A binder for the ORF2/G2P domain-containing replication-associated protein of Micavibrio sp. faces a chemically mixed surface. Helices and loops at the site present aromatic rings, prolines, charged side chains and exposed backbone, so nonpolar surface must be covered without stranding polar groups. The starting design is a helical minibinder of 83 residues. Nothing here has been assayed: structures and effects on binding are all computed.

Target sequence: MLQTTETNTHLYSIGKKYYRHYHNYLTEKQVNNLIAAAEKAYYEGMPLNRFFTIHYDDHADHKRPQQFVTRILERTRKWLQYRGLPVAYIYTIENGQTKGIHVHLLLHIPAHYQRDYKRALKQWLPFEWNKERVVFKTIKYPPFGKLSPLSPLNGVLTYICKGIDPSADLPNINAHYQGKIRGKRWGISKSLTT

Starting binder: MRLTEKEVKKLLKKLKKLWKKYQKVQKETEKAVKSGASPEENKRLFTESNSYLRQMIAISKTVLEYSDAKKYEKIIKKIFSEN

Computed backbone of the complex, before any changes:
């Protein structure tokens, strides 16, 4: 009596579950949701004015690359709430061919808190803050810069969303494959959903 | 076509006033942060600055959407570059 069929099916199913857990791209819908979140943040007076890129491949759980990001954001949320400040962010996660897994994070940090926030983030990171690990930019919004709500973000949004599905009909984004990520490769704070 | 030049000028005058109020509350916030103000004081200052910022954004959007955006973008940008 042979029972080899169920064993082979089980092993193959394990392999297919592995592929089903990986995402090669952001979808058009996910990118539209990220753009809508950035617009909401702007109109609610919490413009996403702080842009971080953090390379963390050697400190990532590659089965759960979001875990690193959610730990940083939980500390960021507590840090902001302790100071009576709102929480507003979006992020994407990419897996680059050269530097591996990294996150693009856009969040609202008021100007007078920026230095202290960067100091706190430096303490939270499990590695030395340097230009190879962390890139930081301030994004100027009206009233401080360009006046279209998305004009200051156009380059940044197209940059963090470049891992979009190349079949998506979003002509302002030059799709460029950013590797596969196991699990979710984007996030939006609750304050910016819907 | 939707906004007259007179209506735009009134909105720009309000924008200048809000910009001055916003700058004043930002100076207060700088002092509060340096002195270690309570979360309640920080929230009050943020709420005030957020209110001014939202109003300035709404006015800027209205002017740019309902008038000559290219002309008034330069003027609005100049307002925000002045004290």
């Amino acid at each position: 009596m042979l029972q080899t069929t169920e064993t082979n099916t089980h092993l193959y199913s394990i392999g297919k579950k592995y592929y089903r857990h990986y995402h090669n791209y952001l979808t058009e819908k996910q990118v539209n949701n990220l753009i809508a979140a950035a617009e909401k943040a702007y109109y609610e007076g919490m413009p996403l004015n702080r842009f971080f890129t953090i390379h963390y491949d050697d400190h990532a759980d590659h089965k759960r690359p979001q875990q690193f990001v959610t730990r940083i954001l939980e500390r960021t949320r507590k840090w902001l709430q302790y100071r009576g400040l709102p929480v507003a962010y979006i992020y994407t996660i990419e897996n680059g061919q050269t530097k591996g897994i990294h996150v693009h994070l856009l969040l609202h940090i008021p100007a007078h808190y920026q230095r202290d926030y960067k100091r706190a983030l430096k303490q939270w990171l499990p590695f030395e803050w340097n230009k190879e690990r962390v890139v930081f930019k301030t994004i100027k919004y009206p009233p401080f810069g360009k006046l279209s709500p998305l004009s200051p973000l156009n380059g940044v949004l197209t940059y963090i969303c470049k891992g979009i599905d190349p079949s998506a009909d979003l002509p302002n984004i030059n799709a460029h494959y950013q590797g596969k990520i196991r699990g979710k490769r984007w996030g939006i704070s609750k304050s910016l959903t819907t | 076509m939707r906004l007259t030049e007179k209506e735009v000028k009134k909105l720009l005058k309000k924008l200048k006033k809000l910009w001055k109020k916003y700058q004043k509350v930002q100076k207060e916030t700088e002092k509060a942060v340096k002195s270690g103000a309570s979360p309640e004081e920080n929230k009050r200052l943020f709420t005030e600055s957020n209110s001014y910022l939202r109003q300035m954004i709404a006015i800027s959007k209205t002017v740019l959407e309902y008038s000559d955006a290219k002309k008034y973008e330069k003027i609005i940008k100049k307002i925000f570059s002045e004290n």

Each step makes one or more replacements in the incumbent, the best design so far.

Step 1. Should I57K+I76L be adopted, the target is predicted to be held far more weakly. Binder I57, on helix 2, lies against target Y42 and Y43, while binder I76, on helix 3, has no lasting partner. The variant cannot be placed reliably. Burying a charge against the rings may be the cause, but the replacements are not separated.

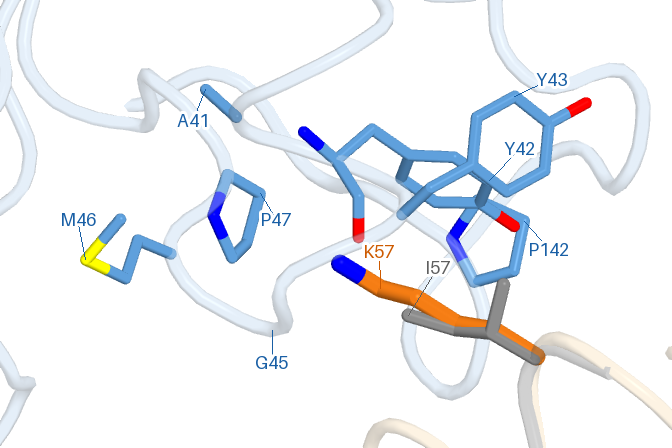
I57K laid onto the earlier pose near target Y42 and Y43, with the old side chain gray, the new one orange and target residues blue. Here and below, any dashes link polar atoms that lie close in one sampled model; the text follows the consensus of the predictions, so the two can differ.

Step 2. In a word, the prediction for N50Q is worse. Binder N50, on helix 2, hydrogen-bonds to the backbone of target E44 and G45. Glutamine keeps the E44 bond but merely rests against G45, suggesting that an extra methylene carries the amide out of register.

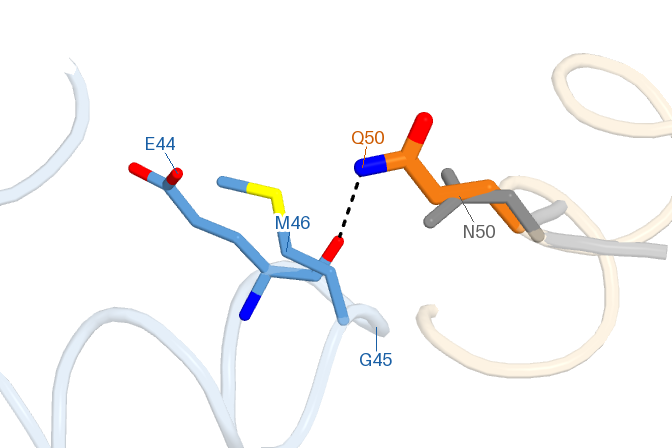
N50Q beside target E44, G45 and M46.

Step 3. In our computational screen, I76W is predicted to strengthen binding greatly. Where isoleucine makes no steady contact, the indole reaches from helix 3 to target G145, whose lack of a side chain probably lets the ring lie close. Binder L64 also meets target P149, and binder Q26 adds a hydrogen bond to target H112. This variant becomes the incumbent.

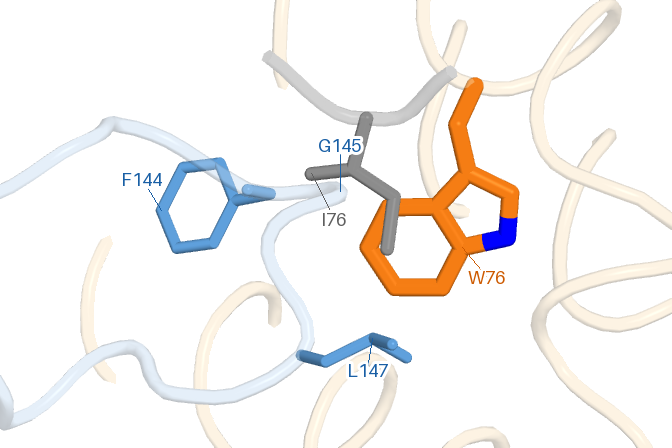
I76W with target F144, G145 and L147.

Step 4. Scoring E65K+F80L suggests poorer predicted binding. Binder position 65, on helix 2, has no steady partner either way. On helix 3, leucine gives up the phenylalanine's contacts with target P143 and F144. That loss is the likelier cause, and it comes despite a new bond from binder W76 to the target F144 backbone.

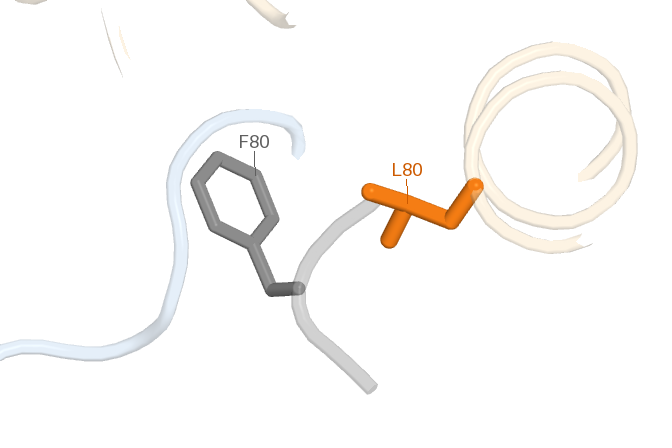
F80L, with the old binder laid onto the new pose.

Step 5. N50L greatly weakens modelled binding. Leucine is close to asparagine in size, but its side chain cannot hydrogen-bond to the backbone of target E44 and G45. No dependable pose emerges, which suggests that these bonds help locate the binder.

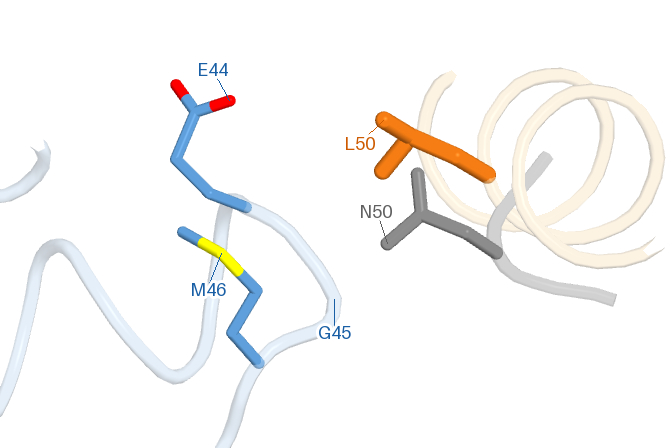
N50L near target E44, G45 and M46.

Step 6. The E30N+K61M variant is expected to bind far less tightly than the incumbent. Binder position 30, on helix 1, still touches target H112, and binder position 61, on helix 2, still touches target Y43. However, binder Q26 loses a hydrogen bond to H112. That loss or the removal of the charges could be responsible.

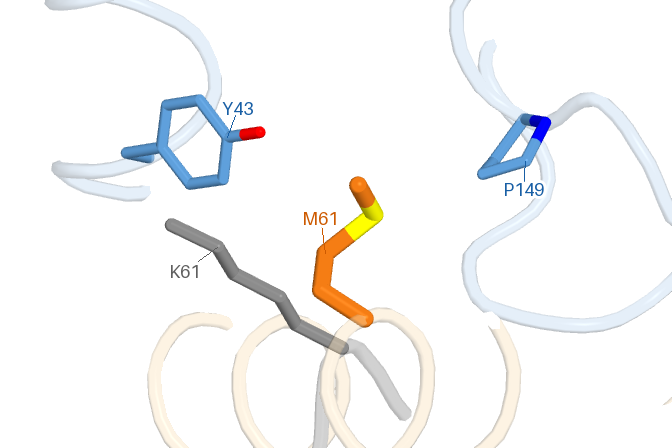
K61M with target Y43 and P149.

Step 7. Should Q26V be adopted, the computed hold on the target becomes much weaker. This helix 1 position keeps its backbone hydrogen bond to target H112, but valine offers only nonpolar contact in place of the side-chain bond. Binder F46 also parts from target P110. A long polar side chain seems to suit the imidazole better.

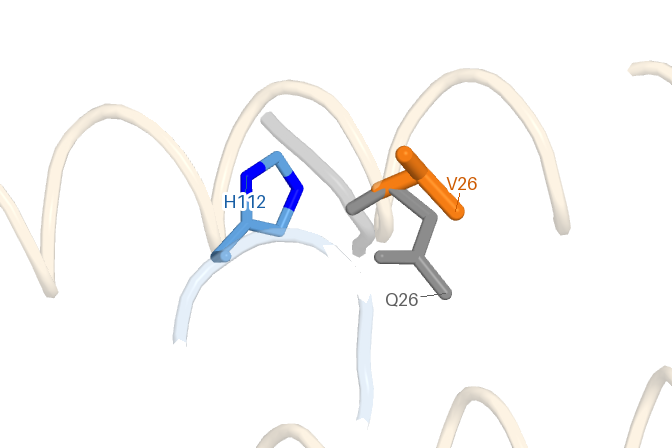
Q26V next to target H112.

Step 8. Summed up in a word, the forecast for K61E+L64V is worse. On helix 2, glutamate keeps the lysine's contact with target Y43 and adds a hydrogen bond to target Y42. Valine retains target L147 and P149 and adds S148. These richer contacts do not explain the decline.

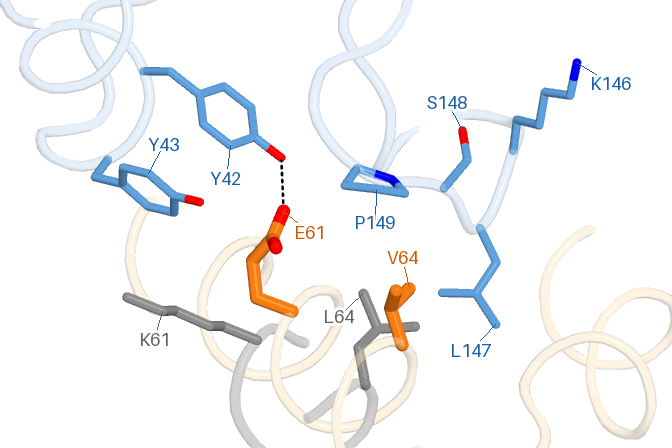
K61E+L64V among target Y42, Y43, L147, S148 and P149.

Step 9. Our screen predicts that I57V weakens binding sharply. Valine touches target Y42 and Y43 just as isoleucine does, but it is a carbon smaller. The size of the penalty suggests that the space against these rings needs filling closely.

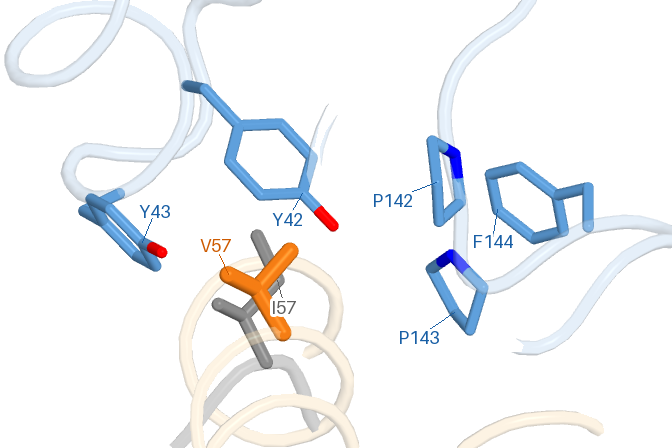
I57V with target Y42, Y43 and F144.

Step 10. Scoring R54I points to much poorer modelled binding. Both side chains lie against target E44 from helix 2, but only arginine complements its negative charge. Lost electrostatic attraction is a plausible reason, and a β-branched residue may also suit the helix less well.

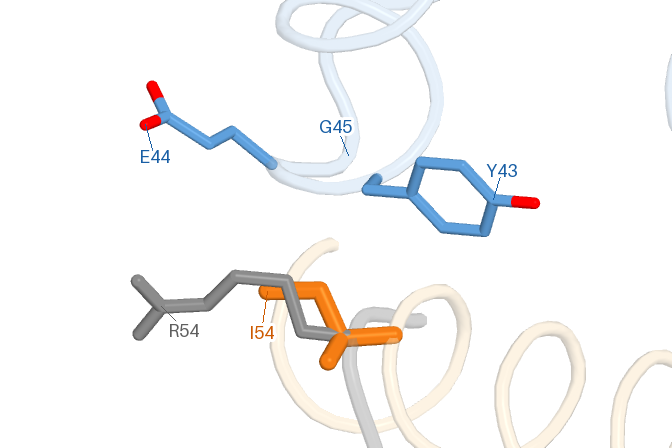
R54I beside target Y43, E44 and G45.

Step 11. P39N weakens predicted binding. Binder P39, early in helix 2, rests on target Y82, whereas asparagine hydrogen-bonds to that residue's backbone. Elsewhere, binder K70 reaches target L147 and binder Q26 loses a bond to target H112. The rigid nonpolar ring may be worth more than the new polar contact.

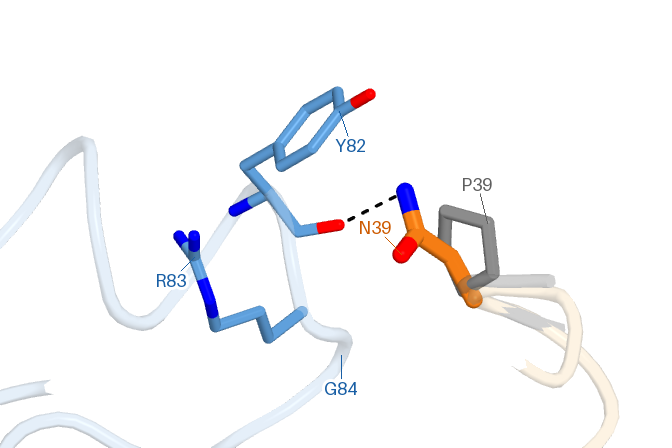
P39N near target Y82, R83 and G84.

Step 12. The P39A+R54L variant is expected to bind much less tightly than the incumbent. Alanine only grazes target Y82 and R83. Leucine touches target E44 and G45 without arginine's charge, and binder N50 loses its bond to the G45 backbone. This fits the earlier results at both positions, though the cost cannot be apportioned.

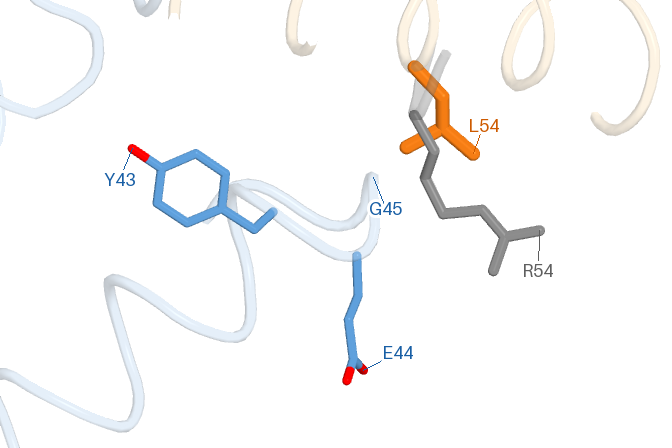
R54L with target Y43, E44 and G45.

Step 13. Should F80M be adopted, the target is predicted to be held far more loosely. Methionine fails to keep the ring's contacts with target P143 and F144. New bonds from binder S60 and Y72 to the target G145 backbone do not compensate. A flat aromatic face probably matches this patch better than a flexible chain.

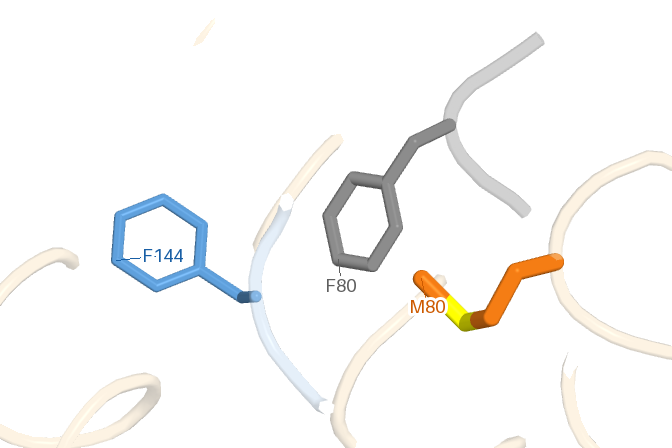
F80M near target F144, with the old binder laid onto the new pose.

Step 14. In brief, V33A+F46Y is computed to be far worse. On helix 2, binder F46 nestles among target L85, P86, H108 and P110. Tyrosine keeps P86 and bonds to H108 but leaves the others, while alanine on helix 1 keeps target Y113 and adds H112. Binder Q26 loses its bonds to target H112, as does binder N50 to target E44. The hydroxyl may shift the whole binder, though its effect is not isolated.

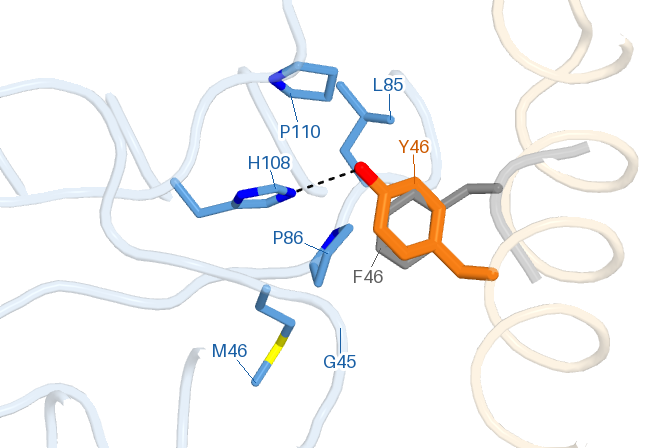
F46Y among target L85, P86, H108 and P110.

Step 15. In our screen, N42L+N50M is predicted to weaken binding severely. Both helix 2 amides disappear, removing the groups that bond to target Y113 and to the target backbone at E44 and G45. The variant finds no trustworthy pose. Given step 5, the replacement at binder position 50 could be enough.

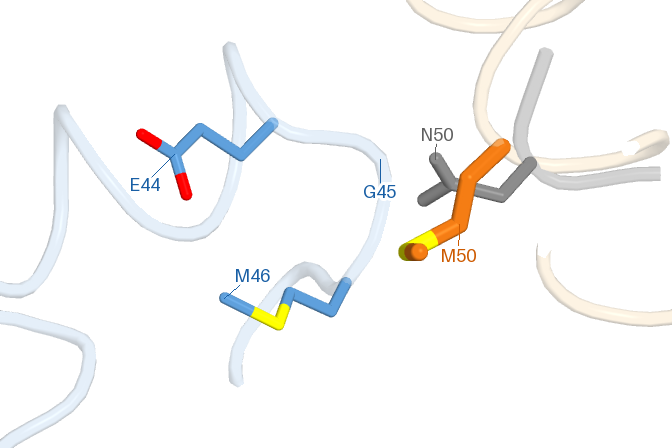
N50M beside target E44, G45 and M46.

Step 16. Scoring W76I+F80L suggests poorer computed binding. Isoleucine only brushes target P143 and F144, the indole's contact with target G145 is gone, and binder L64 leaves target P149. Leucine here keeps the phenylalanine's partners, so undoing step 3 is a likely contributor.

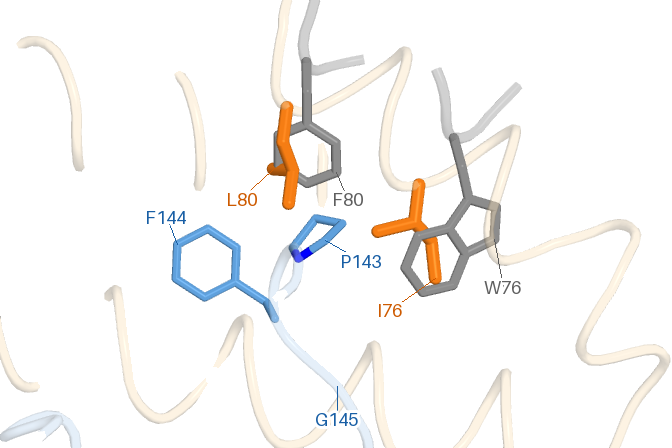
W76I+F80L with target P143, F144 and G145.

Step 17. I57F greatly weakens modelled binding. The ring keeps target Y42 but leaves Y43, spreading to target G45, P142 and P143. Since the smaller valine also fares badly, shape appears to matter here beyond hydrophobicity alone.

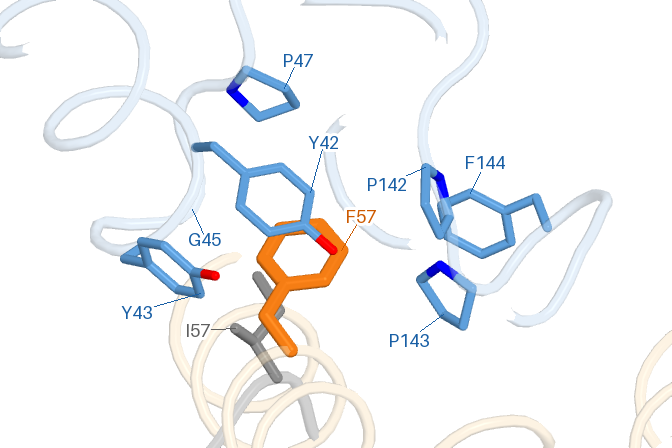
I57F among target Y42, Y43, G45, P142 and P143.

Step 18. The T29H+S60N variant is expected to bind more tightly than the incumbent. On helix 1, histidine keeps threonine's contact with target H112 and both touches and hydrogen-bonds to target Y113. On helix 2, where serine has no steady partner, asparagine meets target F144 and bonds to the target G145 backbone. These gains apparently outweigh the lost side-chain bonds from binder Q26 to target H112 and binder N42 to target Y113. Both replacements are kept, and neither can be credited alone.

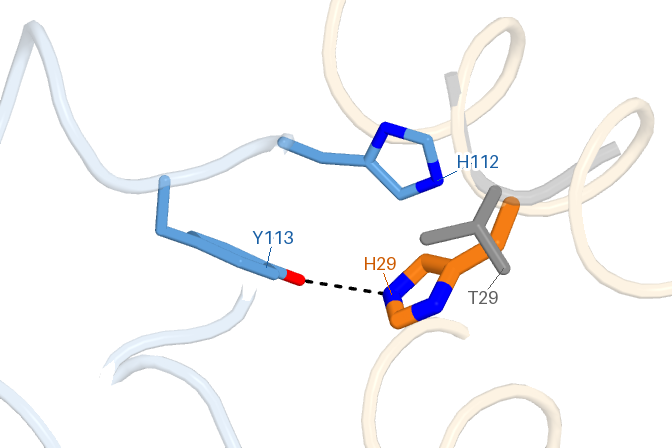
T29H with target H112 and Y113.

The best design overall is T29H+S60N+I76W, with a confidently modelled interface and far better predicted binding than the start.

Final binder: MRLTEKEVKKLLKKLKKLWKKYQKVQKEHEKAVKSGASPEENKRLFTESNSYLRQMIAINKTVLEYSDAKKYEKIWKKIFSEN

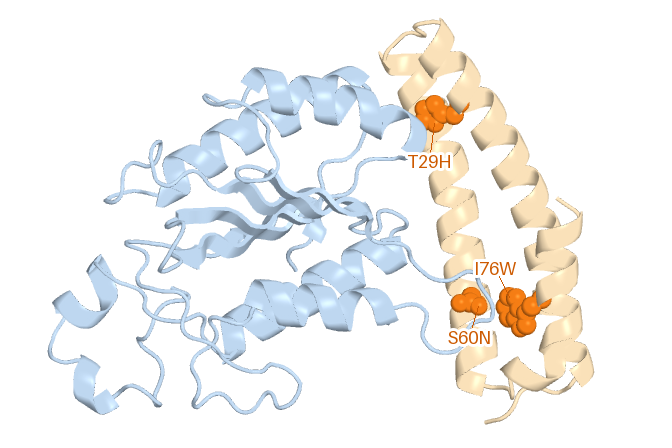
The whole final complex, with the target pale blue, the binder pale orange and side chains that differ from the start as orange spheres.

The predictions favor a binder whose helix 2 combines closely fitted nonpolar residues with short amides. That means I57 against target Y42 and Y43, F46 against target L85, P86 and P110, and P39 on target Y82. Binder N50 bonds to the target backbone at E44 and G45, and binder R54 supplies a positive charge beside E44.

On the flanks, they favor aromatic W76 and F80 against the target loop around F144 and G145, and polar Q26 at target H112. Binder H29 and N60 are supported as a pair, and binder E30 and K61 are best left alone on the limited evidence of combined replacements. They argue against lengthening binder position 50 or making it nonpolar, resizing 57, removing the charge at 54, and trading the rings at 76 and 80 for aliphatic chains.